A lone tyrosine sits among the prolines, histidines and charged side chains of a site on dUTP diphosphatase that is built mostly from loops. The binder designed against it is a helical minibinder of 91 residues, which meets the target with its first two helices. All structures and changes in binding described here are computational predictions rather than experimental observations.

Target sequence: MMTGHKNISIRRLHPDAHPLRRGSSQAAATDVAYVGDKSIVIHPGQVVKVPTGWAFAVPDQIAMQVLPRSGLSTKRFLRPANTPGLLDPDYRGELFVALENFGNNVARIDPGEYIAQIMFVPFYKPMFQIENVLSDTERGDGGFGSTEERGRG

Starting binder sequence: DYAEEVEAIGNLIKRYLKNFKEAMAEQDSEEQKEALKADLVRAFNRQERKFQKVLDAAKKKVSPEEYEKIKKRADELKAKYKKQVEEAAKQ

Here is the predicted structure of the unmutated complex.
Amino acid sequence: MMTGHKNISIRRLHPDAHPLRRGSSQAAATDVAYVGDKSIVIHPGQVVKVPTGWAFAVPDQIAMQVLPRSGLSTKRFLRPANTPGLLDPDYRGELFVALENFGNNVARIDPGEYIAQIMFVPFYKPMFQIENVLSDTERGDGGFGSTEERGRG
Amino acid sequence: DYAEEVEAIGNLIKRYLKNFKEAMAEQDSEEQKEALKADLVRAFNRQERKFQKVLDAAKKKVSPEEYEKIKKRADELKAKYKKQVEEAAKQ
């Protein structure tokens, strides 16, 4: 099915960029790694812009989300500060991960560590129409804003 | 200083090997596998050149005795990881 399969062109921006990786054959997301020569020290509350060395040509009406890796978040208290990150399909620059230390201790990431995962999600571009009254549903807002057709009582 | 740089280069090669093996494990395409192998070899070659740059700088700045220690360690790491990269690239 065409809508279930998309080719994503990628460009290596840093010669040392680490390979993109799925954690398993069934993984919905792809891991991305820090490219660099030295460890990055991240103090409590600090957000550091971490390079990955990759750029992506995301197809129209697909967005790339930047998501935390569970082990990094739950055990080392590091997460993307703006998760889920959203990159529009027209962005062609390097993917950076704004990595936040939300723990109480100094943290460190080494070159080549996988620090986030990315997922590609289709989206709609809605057109909004302003209305004076919205259609009712069972959940509604609990009231009938028009006349008294309601179960008052 | 220079000894730390040599160890850092070695650790980076070790990380490349680990990441390569993990990426290969999930790869079905022979074309993509060959691309990953070529990428691993290119990454190793770049790190090999970094060893030499560090050694050239160290030779100018440290005693001959310290230089020989740094060079011996760099040569050990290069040989160890060259073997592993070659083995991995043949899979």

## Trial 1: alanine at 19

The swap p.Asn19Ala brings a large predicted loss against the starting design. On helix 1, the binder's Asn19 hydrogen-bonds to target His18 and the Gly112 backbone while resting against Pro19 and Tyr114. The variant cannot be placed reliably, perhaps because alanine lacks the amide that ties these two target loops together.

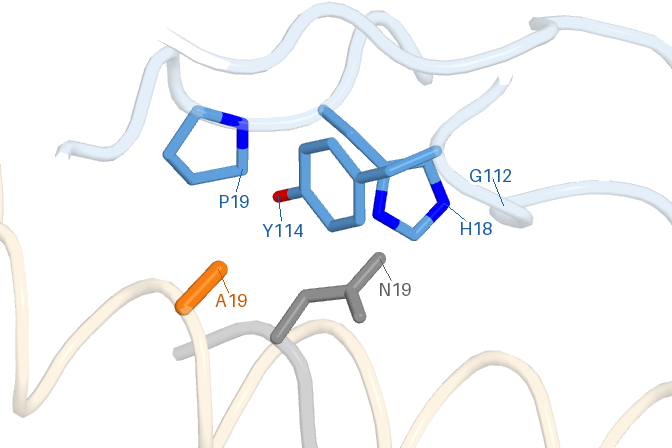
The swap p.Asn19Ala, old side chain in gray and new in orange, with target His18, Pro19, Gly112 and Tyr114 in blue. Here and below, any dashes link polar atoms that lie close in one sampled model; the text goes by what most predictions agree on, which may be fewer bonds.

## Trial 2: phenylalanine at 19

With p.Asn19Phe, the predicted loss is again large, and no dependable binding arrangement emerges. An aromatic ring offers ample packing surface but cannot reproduce the amide's hydrogen bonds, which suggests that bulk is no substitute for polarity here.

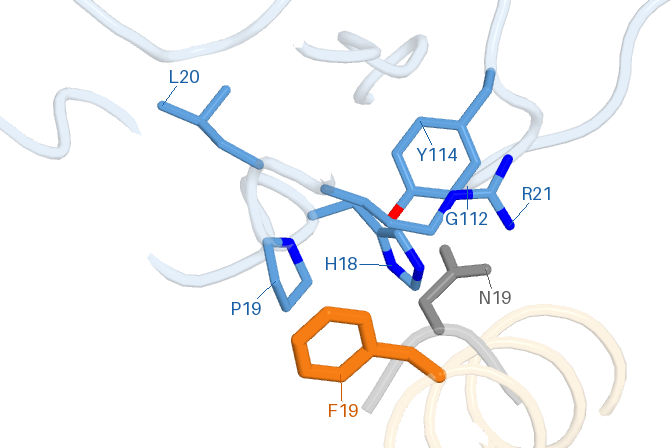
The swap p.Asn19Phe among target His18, Pro19, Gly112 and Tyr114.

## Trial 3: histidine at 46

On helix 2, p.Arg46His yields a predicted gain and becomes the running best. Histidine keeps the arginine's contact with target Pro15 but gives up its salt bridge to Asp16. Meanwhile, binder Tyr16 moves its hydrogen bond from the target's Asp16 backbone to that of Ala17 and reaches Pro19. The shorter side chain may let neighbouring residues settle more favorably.

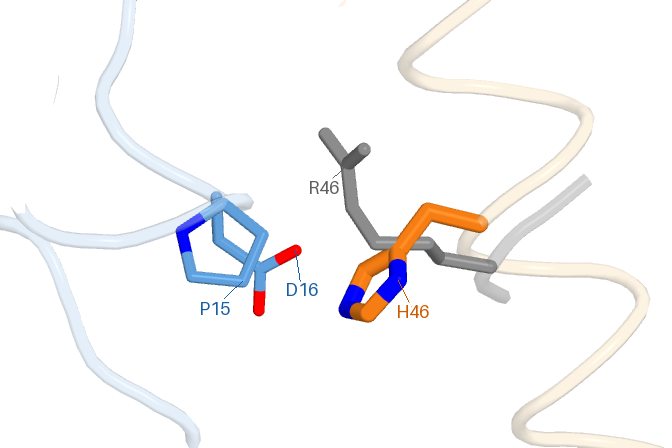
The swap p.Arg46His beside target Pro15 and Asp16.

## Trial 4: glutamine at 26

Introducing p.Glu26Gln leaves predicted binding about the same, so the running best stands. The helix 1 glutamate lies against target Arg22 and Ser24 and hydrogen-bonds to the Ser25 backbone. Glutamine preserves these interactions, adding contact with Gly23 and a backbone hydrogen bond to Arg22, without evident benefit.

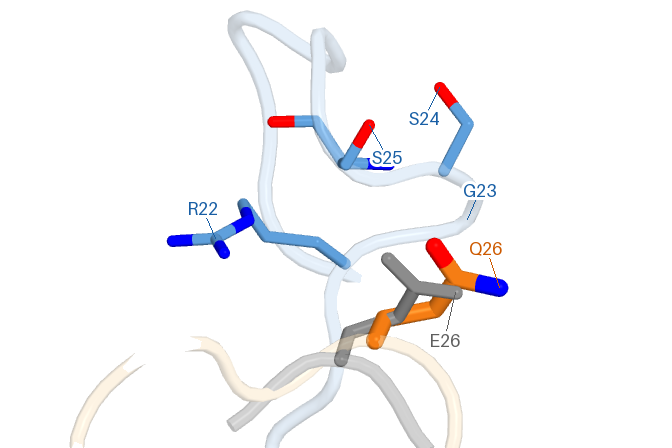
The swap p.Glu26Gln with target Arg22, Gly23, Ser24 and Ser25.

## Trial 5: valine at 23

The swap p.Ala23Val produces no clear predicted change and is not kept. On helix 1, alanine touches target Arg21, whereas the branched valine also reaches Pro19. The extra nonpolar contact seems to count for little in this design.

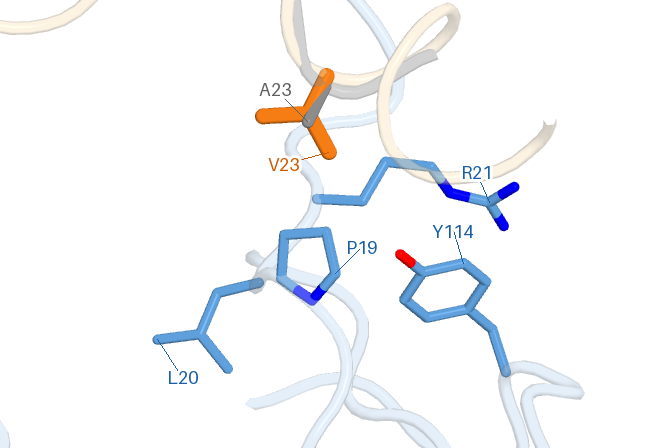
The swap p.Ala23Val near target Pro19, Leu20, Arg21 and Tyr114.

## Trial 6: positions 8, 26 and 42

Together, p.Ala8Val/p.Glu26Lys/p.Arg42Ile give a predicted loss. Binder Val8 only grazes target Asp37, and binder Lys26 lets go of target Ser24 and Ser25 while remaining against Arg22. On helix 2, isoleucine forfeits the binder arginine's packing against target Arg12 and its hydrogen bond to the Pro15 backbone. No single swap can be assigned the loss.

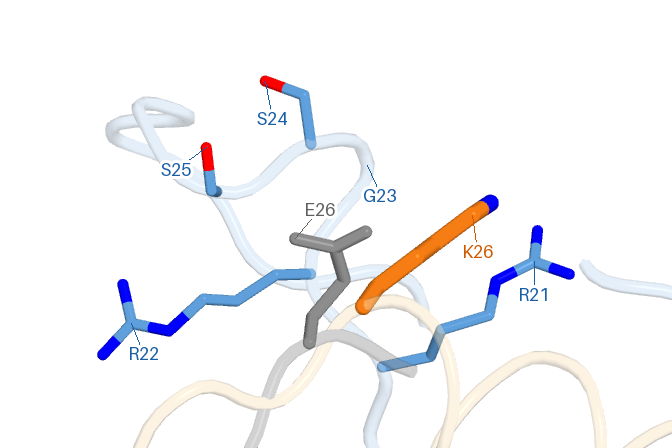
The swap p.Glu26Lys alongside target Arg21 through Ser25.

## Trial 7: aspartate at 26

After p.Glu26Asp, predicted binding is essentially unchanged, and glutamate stays. The shorter acid reaches only target Ser24, so the contacts with Arg22 and Ser25 appear dispensable.

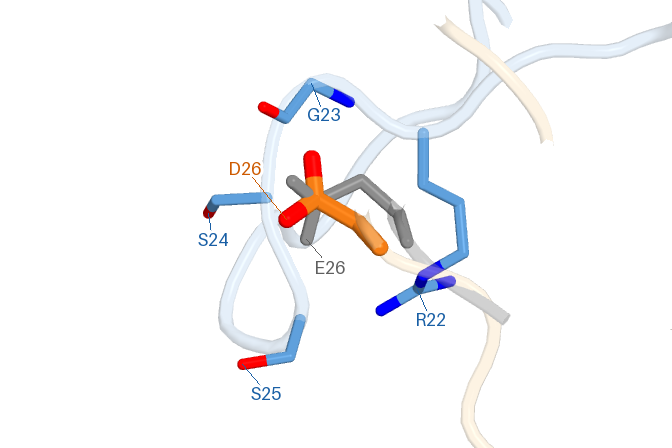
The swap p.Glu26Asp with target Arg22 through Ser25.

## Trial 8: positions 15, 39 and 47

The combination p.Arg15Glu/p.Asp39Thr/p.Gln47Ile causes a large predicted loss. In the running best, binder Arg15 hydrogen-bonds to the target's Pro111 backbone, binder Asp39 pairs with target Arg12, and binder Gln47 hydrogen-bonds to target Asp16. The variant has no trustworthy placement, plausibly because both helices lose polar anchors at once.

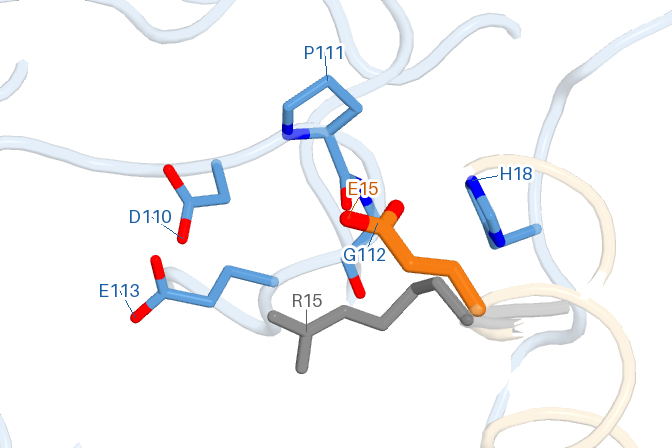
The swap p.Arg15Glu, with the variant overlaid on the earlier design's pose, near target Asp110, Pro111, Gly112 and Glu113.

## Trial 9: valine at 42

A single swap, p.Arg42Val, results in a predicted loss. Valine removes a positive charge from beside target Arg12, but also the packing there and the hydrogen bond to Pro15, which it merely brushes. In this setting, the arginine's contacts seem to outweigh its repulsion.

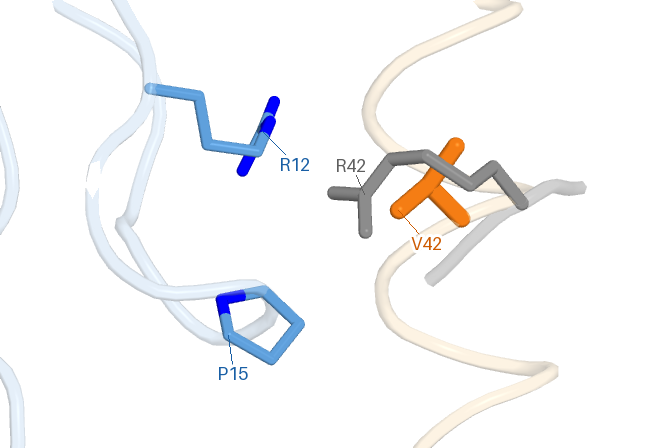
The swap p.Arg42Val beside target Arg12 and Pro15.

## Trial 10: asparagine at 42

For p.Arg42Asn, the outcome is likewise a predicted loss. Asparagine can form hydrogen bonds, yet it makes no lasting contact with target Arg12 or Pro15. Polarity alone apparently cannot replace the arginine.

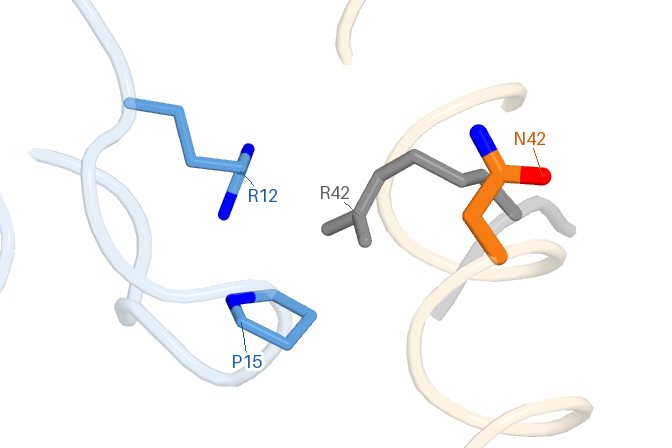
The swap p.Arg42Asn beside target Arg12 and Pro15.

## Trial 11: positions 17, 19 and 42

Combining p.Leu17Ile/p.Asn19Ala/p.Arg42Lys leads to a predicted loss. Binder position 17 has no stable target contact before or after, Lys42 retains none of the arginine's, and Ala19 touches only target Pro19. The binder also shifts, breaking the salt bridge from its Glu22 to target Arg21. Earlier trials make positions 19 and 42 plausible contributors, though neither is isolated here.

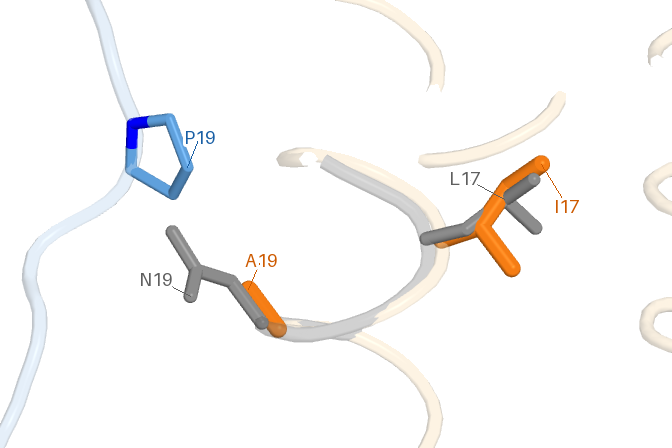
The swaps p.Leu17Ile/p.Asn19Ala near target Pro19, with the old binder overlaid on the new pose.

## Trial 12: positions 23, 26 and 43

From p.Ala23Val/p.Glu26Gln/p.Ala43Phe comes a predicted gain, and all three swaps enter the running best. Binder Val23 spans target Pro19 and Arg21, while Gln26 only skims the target loop. On helix 2, Phe43 lies against target Asp16, where alanine made no persistent contact. Since the first two swaps were neutral individually, phenylalanine is a likely contributor, although the three may cooperate.

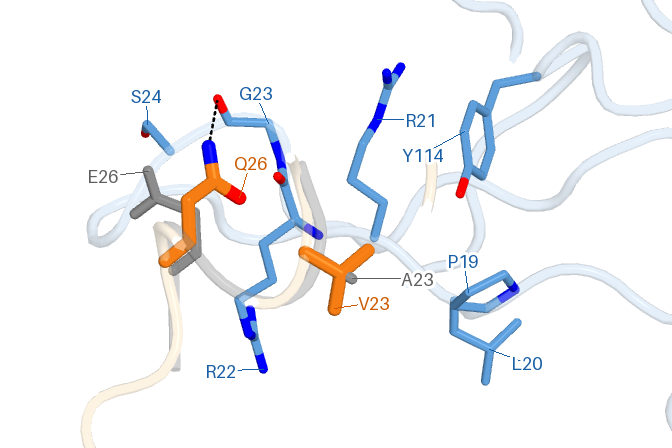
The swaps p.Ala23Val/p.Glu26Gln with target Pro19 through Ser24 and Tyr114.

## Trial 13: tyrosine at 15

On helix 1, p.Arg15Tyr incurs a predicted loss. The arginine forms a salt bridge with target Asp110, hydrogen-bonds to the Pro111 backbone and rests on Gly112. Tyrosine makes only glancing contact with target His18 and Pro111, suggesting that this acidic loop prefers a flexible, positive side chain.

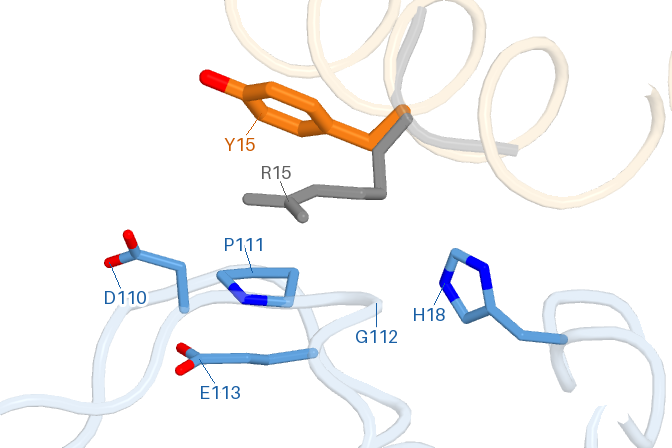
The swap p.Arg15Tyr with target His18 and Asp110 through Glu113.

## Trial 14: positions 16, 42 and 43

With p.Tyr16Met/p.Arg42Ser/p.Phe43Arg, the design suffers a large predicted loss. Binder Tyr16 covers target His18 and Pro19, whereas methionine scarcely reaches His18, and binder Ser42 has no firm contact. Binder Arg43 hydrogen-bonds to target His18 and the Asp16 and Ala17 backbones, but sits close to the like-charged Arg12. The new bonds apparently fail to offset the combined costs.

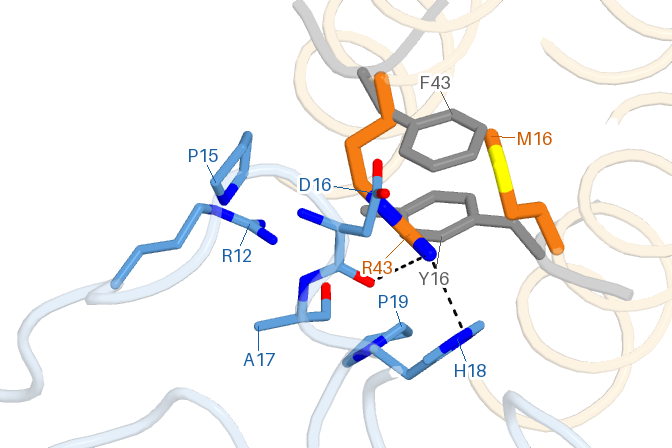
The swaps p.Tyr16Met/p.Phe43Arg with target Arg12 and Pro15 through Pro19.

## Trial 15: alanine at 43

The reversion p.Phe43Ala registers a predicted loss, so phenylalanine remains. Alanine cannot maintain the ring's contact with target Asp16. This isolates a contribution from binder Phe43, probably through packing, since even an acidic residue presents carbon surface that a ring can cover.

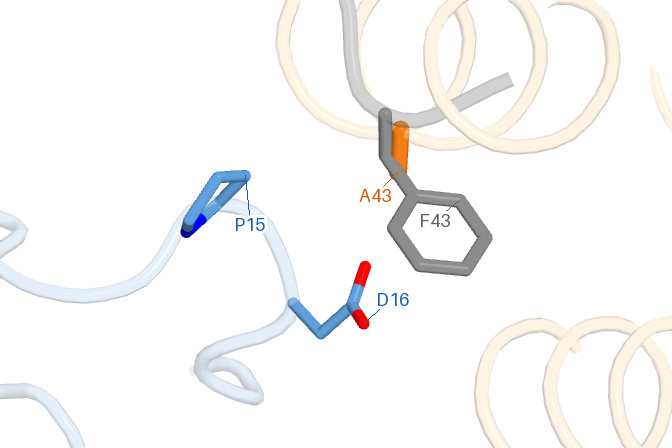
The swap p.Phe43Ala beside target Pro15 and Asp16.

## Trial 16: valine at 42 revisited

Applied to the current design, p.Arg42Val delivers a predicted gain and joins the running best. Valine now nestles against target Arg12 and Pro15 without the arginine's repulsion, and binder His46 gains a hydrogen bond to target Asp16. The same swap gave a predicted loss in trial 9, before the binder carried Val23, Gln26 and Phe43. The adjacent phenylalanine may help seat the valine, although no trial separates its influence from that of the other two.

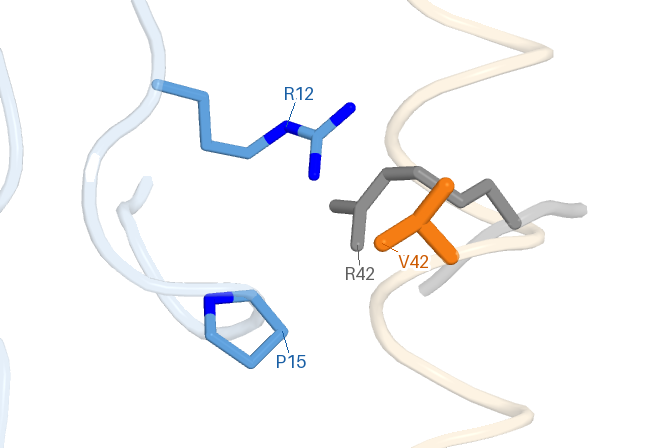
The swap p.Arg42Val with target Arg12 and Pro15.

## Trial 17: alanine at 23

Reverting with p.Val23Ala means a predicted loss. Alanine keeps target Pro19 but loses Arg21, and renewed contacts from binder Gln26 to target Ser24 and Ser25 do not appear to compensate. Valine was neutral in trial 5, so its value also seems to depend on the surrounding sequence.

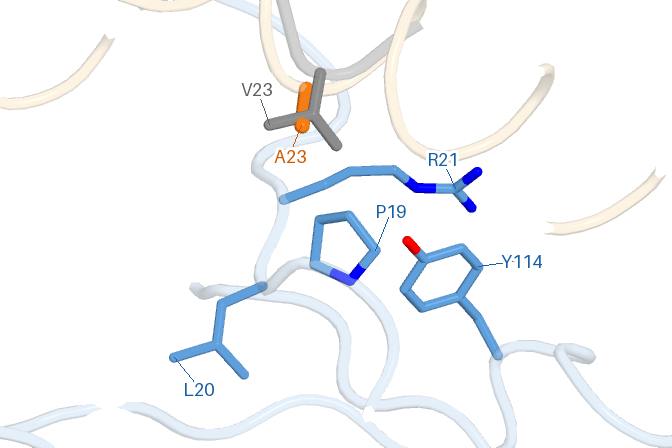
The swap p.Val23Ala near target Pro19, Leu20, Arg21 and Tyr114.

## Trial 18: serine at 19

The swap p.Asn19Ser gives a predicted loss. Serine stays against target Pro19 and Tyr114 and hydrogen-bonds to the latter, but the bonds to His18 and Gly112 disappear. A small hydroxyl seems unable to bridge the loops as the amide does.

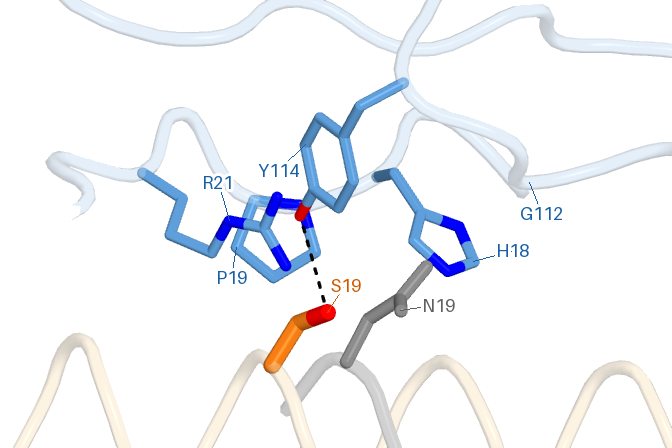
The swap p.Asn19Ser among target His18, Pro19, Gly112 and Tyr114.

## What the target favors

The overall best is the design from trial 16, carrying p.Ala23Val/p.Glu26Gln/p.Arg42Val/p.Ala43Phe/p.Arg46His. It shows a large predicted gain over the start, with a confidently modelled interface.

Final binder sequence: DYAEEVEAIGNLIKRYLKNFKEVMAQQDSEEQKEALKADLVVFFNHQERKFQKVLDAAKKKVSPEEYEKIKKRADELKAKYKKQVEEAAKQ

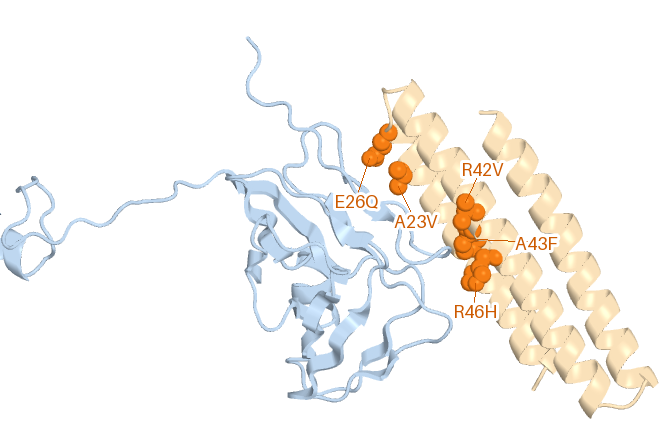
The final complex, with the target in pale blue, the binder in pale orange and side chains that differ from the start as orange spheres.

On binder helix 1, the predictions favor asparagine at 19 to link target His18 and Gly112, arginine at 15 opposite target Asp110 and, in the final context, valine at 23 over target Pro19 and Arg21. Binder Tyr16 adds aromatic packing and Glu22 pairs with target Arg21, though neither is tested alone. Binder position 26 tolerates glutamate, glutamine or aspartate.

On helix 2, they favor histidine at 46 and phenylalanine at 43 against target Pro15 and Asp16, with valine at 42 only once the other retained swaps are present. Polar contacts that are not individually tested surround this patch: binder Asp39 with target Arg12, binder Gln47 with target Asp16, and binder Lys50 with target Asp16 and Asp37.

The predictions argue against replacing the binder's Asn19 or Arg15, trimming its Phe43 to alanine, removing several polar anchors together, or shortening position 42 where the new side chain cannot pack against the target.